# Shaping a minibinder against MobC

An asparagine projects from one helix of the target, and tyrosine, alanine and lysine side chains of the starting binder gather around it. The target is the plasmid mobilization relaxosome protein MobC from Eggerthellaceae, possibly just one domain of it, and the binder has 81 residues.

Target: MSNMNRINIRVTPSEYGRIASRAKQAGFSISEYLRRTALHERDGPTIIVDDDVLKDMLRNLKGAATNVNQVAYVVNSRHRPEELLPELRRSLACIEASSEAITKLITDARNSI

Starting binder: GITLKDQVQLIYDLAGIAKNVDDPFALLVMVRAIRYVSKGRYEEALETLRNYRSSPDFFLSPENTRTLDRVIDLMERRLAQ

Modelled complex:
């Protein structure tokens, strides 16, 4: 039994060239580049943060972005959108707080190194 | 110029991208642009988005790419005075 699985994809010649160029620029094989990109892995200095804490913060930020999107939709659909601006501002404050928390986590990790 | 309606539309579109991306880098870029737009700092928002769009790390779905390109085009047209 192999401890590896194989994924097969078909790409156009143009897609192949683009993928190969990006992989080479990053210093990876095509297979490794595709794997890292699909799993959202990045090259660069290792940032020492709790992966579970970071994942929770990114989930919260994505949730805040969803809320902003929903409130903005409602504001756009209203005859008098000014009446709902306080609600939009509250949703934007949530996204700002979530973003600042992530920035602080990353900054604190870099400074502790 | 960028009207209130334009500003809300920009926020709607950028947040739509942000909620649908799995890449943390893309997410943080969209959020930074949303924060600039929400504060009326439109040139800074545009620069943030153009830098990402031309970055070797750019990676969005075709649908999100169309939305981003529409946002950039709108901002460029409104700010071209």
């Amino acid at each position: 039994m192999s401890n590896m699985n194989r994924i097969n994809i078909r790409v156009t010649p143009s897609e192949y060239g683009r993928i190969a160029s990006r992989a080479k620029q990053a210093g990876f094989s095509i297979s490794e580049y595709l794997r890292r990109t699909a799993l959202h892995e990045r090259d660069g200095p290792t940032i020492i943060v709790d992966d579970d804490v970071l994942k929770d913060m990114l989930r919260n930020l994505k949730g805040a972005a969803t809320n902003v999107n929903q409130v903005a939709y409602v504001v756009n659909s209203r005859h008098r959108p000014e009446e709902l601006l306080p609600e939009l501002r509250r949703s934007l404050a949530c996204i700002e707080a979530s973003s600042e928390a992530i920035t602080k986590l990353i900054t604190d990790a870099r400074n502790s190194i | 110029g960028i009207t209130l309606k334009d500003q809300v539309q920009l926020i709607y579109d950028l947040a739509g991208i942000a909620k649908n991306v799995d890449d943390p880098f893309a997410l943080l870029v969209m959020v930074r642009a949303i924060r600039y737009v929400s504060k009326g700092r439109y040139e800074e928002a545009l620069e943030t988005l153009r830098n990402y769009r031309s970055s070797p790390d750019f990676f969005l779905s075709p649908e999100n790419t169309r939305t981003l390109d529409r946002v950039i085009d709108l901002m460029e047209r409104r700010l071209a005075q």

That asparagine is the target's Asn69. All structures and effects on binding here are a model's plausible guesses, not measurements. Every substitution is in the binder, and each mutant is built from and compared with the incumbent, the best design so far.

## Along the binder's first helix

Leu4Asp replaces a leucine resting on target Leu85. The substitution is predicted to be beneficial, and this mutant becomes the incumbent. Asp4 makes no lasting contact, while binder Leu27 gains one with target Lys62. The local contacts do not explain the gain.

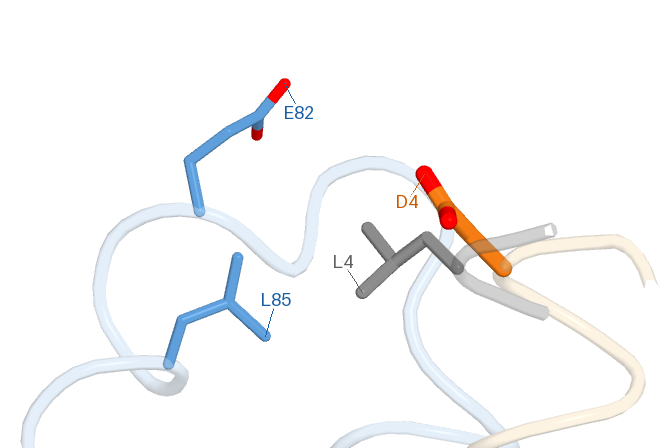
Leu4Asp near Glu82 and Leu85, with the old side chain gray, the new one orange and target residues blue. In every panel, a dashed line is a polar contact in that particular model; some don't hold up in repeat predictions, and the text doesn't count them.

Val8Ala trims a side chain nestled against target Ala72, Val75 and Asn76. Predicted affinity falls sharply, and the model cannot place the binder with confidence. Valine's branched side chain probably supplies packing that this design depends on.

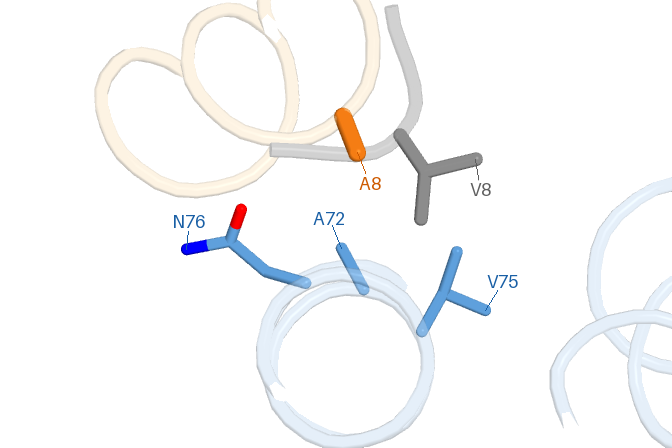
Val8Ala beside target Ala72, Val75 and Asn76.

Ile11Asp and Ala18Leu come together. Ile11 lies on target Leu92, while Ala18 only grazes Lys62 and Ala65. The mutant scores below the incumbent. Asp11 still meets Leu92, and Leu18 reaches target Leu61, Ala65 and Ile95. Placing a carboxylate against leucine is a likely cost, though crowding at position 18 could also contribute.

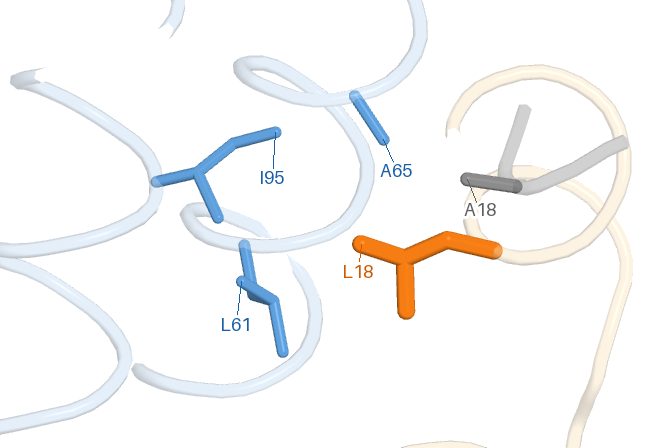
Ala18Leu with target Leu61, Ala65 and Ile95.

The next mutant combines Lys5Arg, Gln7Phe and Asn20Ser. Lys5 brushes target Asn76, and the other two have no steady partner. By the model, it is more likely to bind, and all three substitutions carry forward. Arg5 hydrogen-bonds to the backbone of target Asn76, Arg78 and His79 and leans on Pro81. Phe7 covers Leu85, Leu88 and Arg89, while Ser20 barely reaches Lys62. Arginine suits the exposed carbonyls at a helix end and phenylalanine suits leucines, so either or both may be responsible.

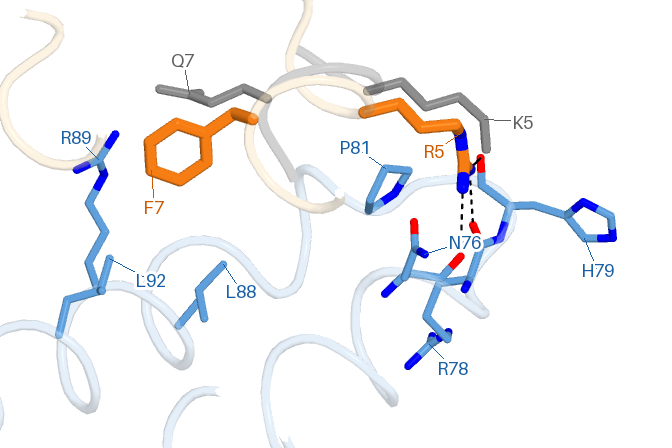
Lys5Arg and Gln7Phe with target Asn76, Arg78, His79, Pro81, Leu88, Arg89 and Leu92.

Phe7Tyr adds a hydroxyl to that ring, and Lys39Tyr replaces a lysine salt-bridged to target Glu96. The pair is predicted to be neutral, so the incumbent stays. Tyr7 keeps Leu85 and Leu88 but loses Arg89, and Tyr39 hydrogen-bonds to Glu96. Each seems to preserve much of its predecessor's role.

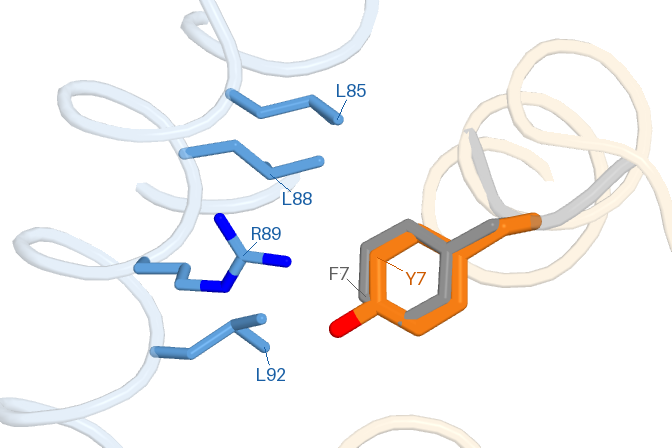
Phe7Tyr against target Leu85, Leu88, Arg89 and Leu92.

## The target's loop at His79 and the neighbouring helices

Arg5Gln replaces the arginine bonded to this loop's backbone, and Val31Ser alters a residue lying on target Leu61. Predicted affinity falls. Gln5 finds no stable partner, while Ser31 still touches Leu61. The lost hydrogen bonds and a polar group against leucine are both plausible causes.

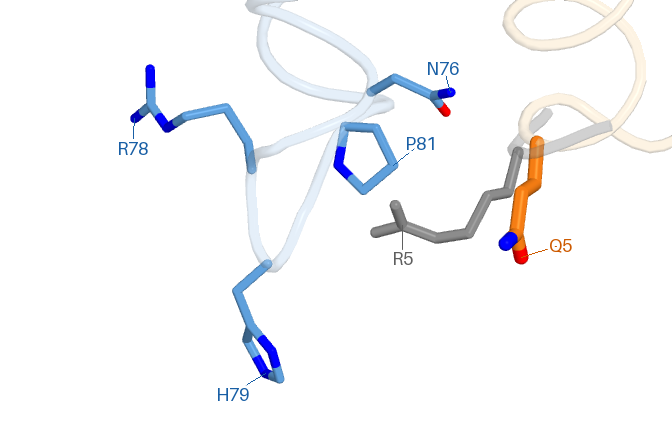
Arg5Gln near target Asn76, Arg78, His79 and Pro81.

Val8Ala returns, with the valine now contacting target Val75, Asn76 and Leu88. This time the mutant scores level with the incumbent, which is retained. Ala8 only skims its neighbours, and binder Phe7 extends to target Leu92. Arg5 and Phe7 may now hold this end well enough to make the valine dispensable. A substitution's effect depends on the design it enters.

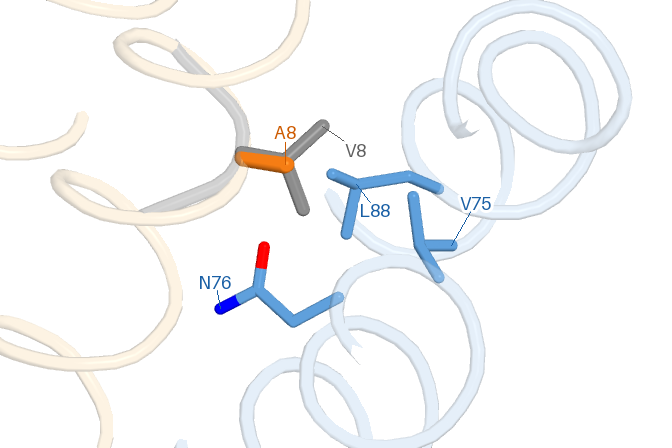
Val8Ala near target Val75, Asn76 and Leu88, with the old binder laid onto the new pose.

Arg5Val removes the side chain that reaches the target's loop, and Ala18Trp enlarges one that hardly touches target Lys62 and Ala65. The model finds this mutant far less likely to bind and gives no reliable pose. Valine's side chain cannot hydrogen-bond, and tryptophan may be too large for the space between the helices.

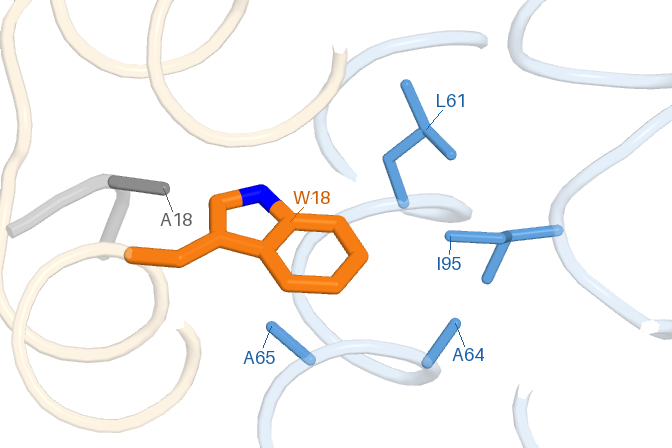
Ala18Trp with target Leu61, Ala64, Ala65 and Ile95.

Asp4Gly, Arg5Glu and Gln9Glu arrive together. Asp4 by now touches target Leu85 and sits near the like-charged Glu82, Arg5 grips the loop, and Gln9 hydrogen-bonds to target Asn76. The combination is predicted to be deleterious. Gly4 and Glu5 have no steady contacts, Glu9 barely meets Asn76, and binder Phe7 leaves Leu85 and Leu88. This end of the helix appears to loosen, perhaps because glutamate cannot donate the hydrogen bonds it replaces.

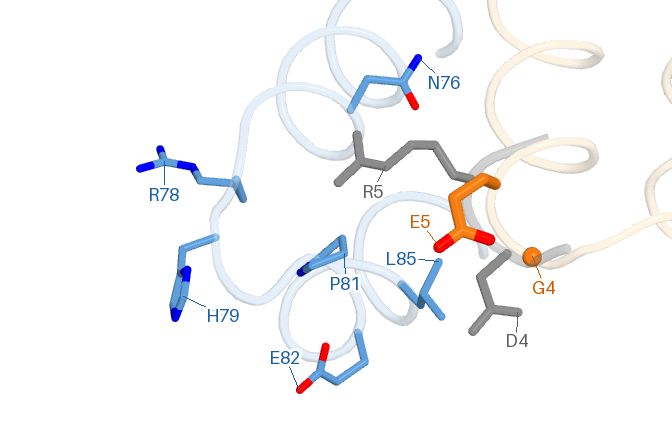
Arg5Glu and Asp4Gly near target Asn76, Arg78, His79, Pro81, Glu82 and Leu85.

Arg5Thr again replaces the loop-bound arginine, alongside Val21Trp, where the binder's backbone hydrogen-bonds to target Lys62. The mutant scores below the incumbent. Thr5 makes no lasting contact, and Trp21 only grazes Lys62. Every mutant that replaces Arg5 has fared worse, which suggests it matters, although none changes it alone.

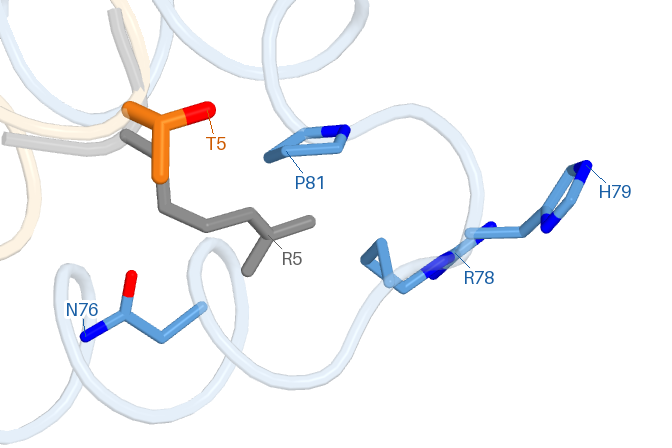
Arg5Thr near target Asn76, Arg78, His79 and Pro81.

## Around the target's Leu61, Lys62 and Asn69

Asp22Thr replaces the salt-bridge partner of target Lys62, and Leu27Trp enlarges a side chain seated on Leu61. Predicted affinity drops steeply, with no trustworthy pose. The missing charge, the bulky indole or both could be at fault.

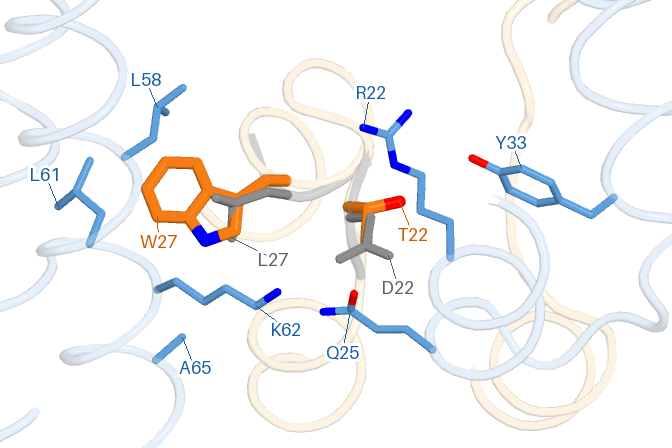
Asp22Thr and Leu27Trp among target Arg22, Gln25, Tyr33, Leu58, Leu61, Lys62 and Ala65.

Phe7Met changes the ring on target Leu85, Leu88 and Arg89, while Ala15Leu changes an alanine pressed against Val68 and Asn69. This mutant scores far below the incumbent, and its placement is uncertain. Leucine may wedge apart helices that alanine lets approach closely, though losing the aromatic ring could also matter.

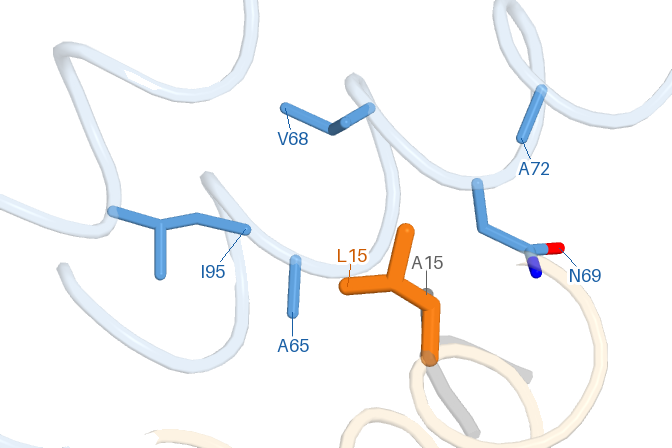
Ala15Leu with target Ala65, Val68, Asn69, Ala72 and Ile95.

Next come Asp22Glu, Ile34Tyr and Ser61Leu, whose original residues contact target Lys62, Ile95 and Ala26 respectively. Together they are predicted to be strongly deleterious. Glu22 keeps the salt bridge, Tyr34 lies against target Ala65 and Val68, and the binder's new Leu61 has no steady partner. Binder Arg5 loses its backbone bonds to Asn76 and Arg78, and binder Leu27 moves from target Leu61 to Leu58. The larger tyrosine may be displacing the binder, but it is not tested alone.

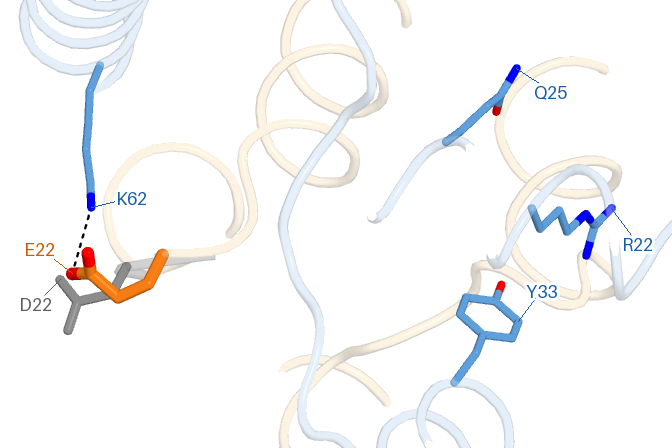
Ser20 is not involved here: Asp22Glu is shown with target Arg22, Gln25, Tyr33 and Lys62.

Ser20Asn restores the starting residue in place of a serine that brushes target Lys62, and Glu43Arg changes one with no steady contact. Predicted affinity is essentially unchanged, and neither is kept. Asn20 just reaches target Gln25, and Arg43 finds no partner. Both positions seem peripheral, so Ser20 probably added little earlier.

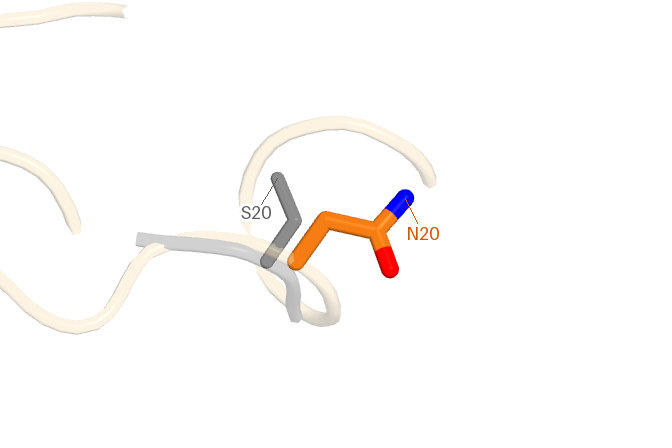
Ser20Asn, with no target residue close enough to draw.

Leu27Phe alters the contact with target Leu61, and Ser38Ala changes a residue whose backbone hydrogen-bonds to target Arg89. The model rates the pair neutral, leaving the incumbent in place. Phe27 touches Leu61 and Lys62, and Ala38 keeps the backbone bond while adding Leu92. Binder Asp22 loses its salt bridge, so gains and losses may cancel.

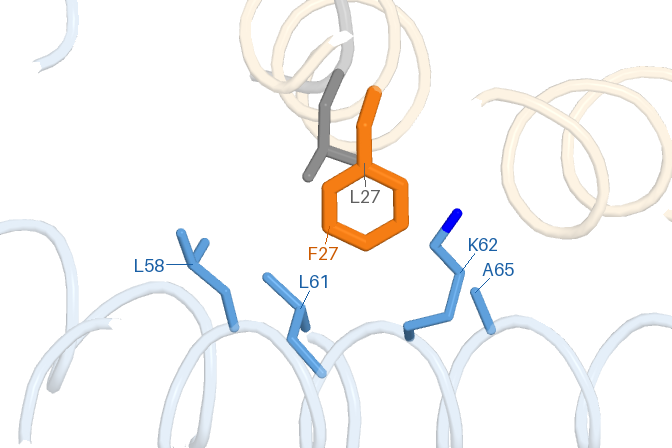
Leu27Phe with target Leu58, Leu61, Lys62 and Ala65.

Lys19Gln replaces a lysine that lies on target Thr66 and hydrogen-bonds to Asn69, and Pro24Glu replaces a proline touching Leu58. Predicted affinity rises, making this mutant the incumbent. Gln19 rests on Ala65 and Thr66, and Glu24 retains Leu58. Binder Asp22 gains a hydrogen bond to target Tyr33, and Asp23 a salt bridge to Arg42. A more negative binder may suit the target's nearby Lys62 and Arg42, but neither substitution can be credited alone.

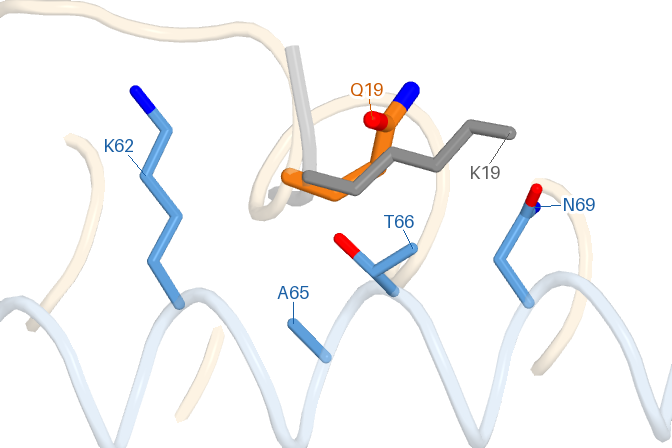
Lys19Gln with target Lys62, Ala65, Thr66 and Asn69.

## The target's acidic patch

Arg35Tyr replaces an arginine that forms a salt bridge with target Glu96 and a hydrogen bond with Ser99. By the model, the mutant is less likely to bind and is not kept. Tyr35 lies across Glu96, Ser99 and Glu100 and hydrogen-bonds to Glu100, while binder Arg5 loses its backbone bonds to Asn76 and Arg78. A neutral ring seems a poor exchange for a positive charge here.

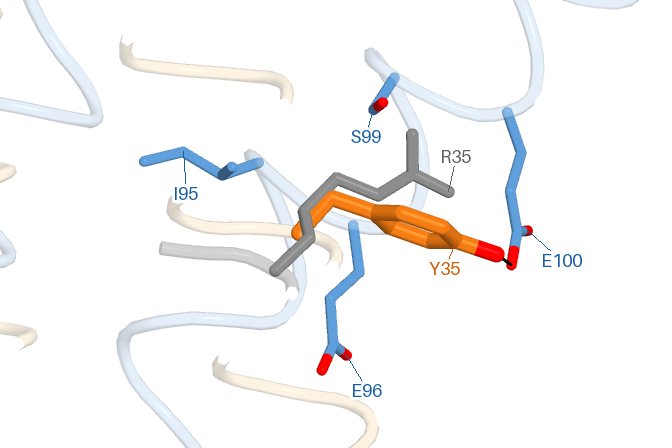
Arg35Tyr with target Ile95, Glu96, Ser99 and Glu100.

## The whole interface

The best design carries Leu4Asp, Lys5Arg, Gln7Phe, Lys19Gln, Asn20Ser and Pro24Glu. It scores far above the start, and its interface is predicted with confidence.

Final binder: GITDRDFVQLIYDLAGIAQSVDDEFALLVMVRAIRYVSKGRYEEALETLRNYRSSPDFFLSPENTRTLDRVIDLMERRLAQ

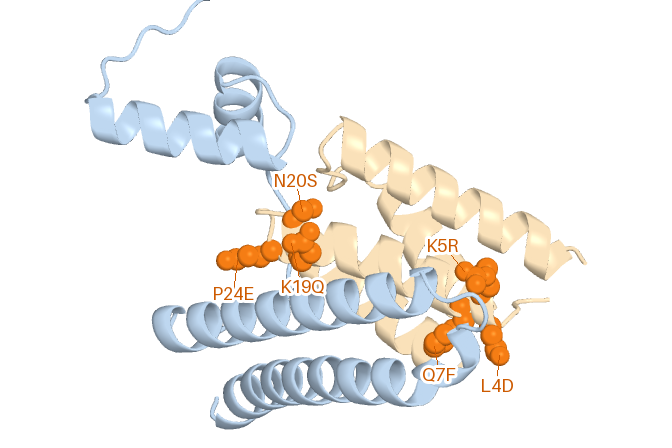
The final complex, with the target pale blue, the binder pale orange and side chains that differ from the start as orange spheres.

The predictions favor a nonpolar core. An aromatic residue at binder position 7 covers target Leu85 and Leu88, Ile11 meets Leu92, and Leu27 and Val31 rest on Leu61. Valine at position 8 is the safer choice, since alanine is tolerated only in the later design. Binder Tyr12 stays against target Asn69, Ala72 and Tyr73, though it is never varied.

Around that core, the model prefers matched polar groups: binder Arg5 for the target backbone at Asn76 and Arg78, Gln9 for the Asn76 side chain, and Arg35 for Glu96. It also favors designs with Asp22 and Asp23 facing target Lys62 and Arg42, accompanied by Gln19 and Glu24.

The predictions argue against a charge at binder position 11, larger residues at 15, 18 and 34, and tryptophan at 27. Because those substitutions always come with others, these warnings remain inferences.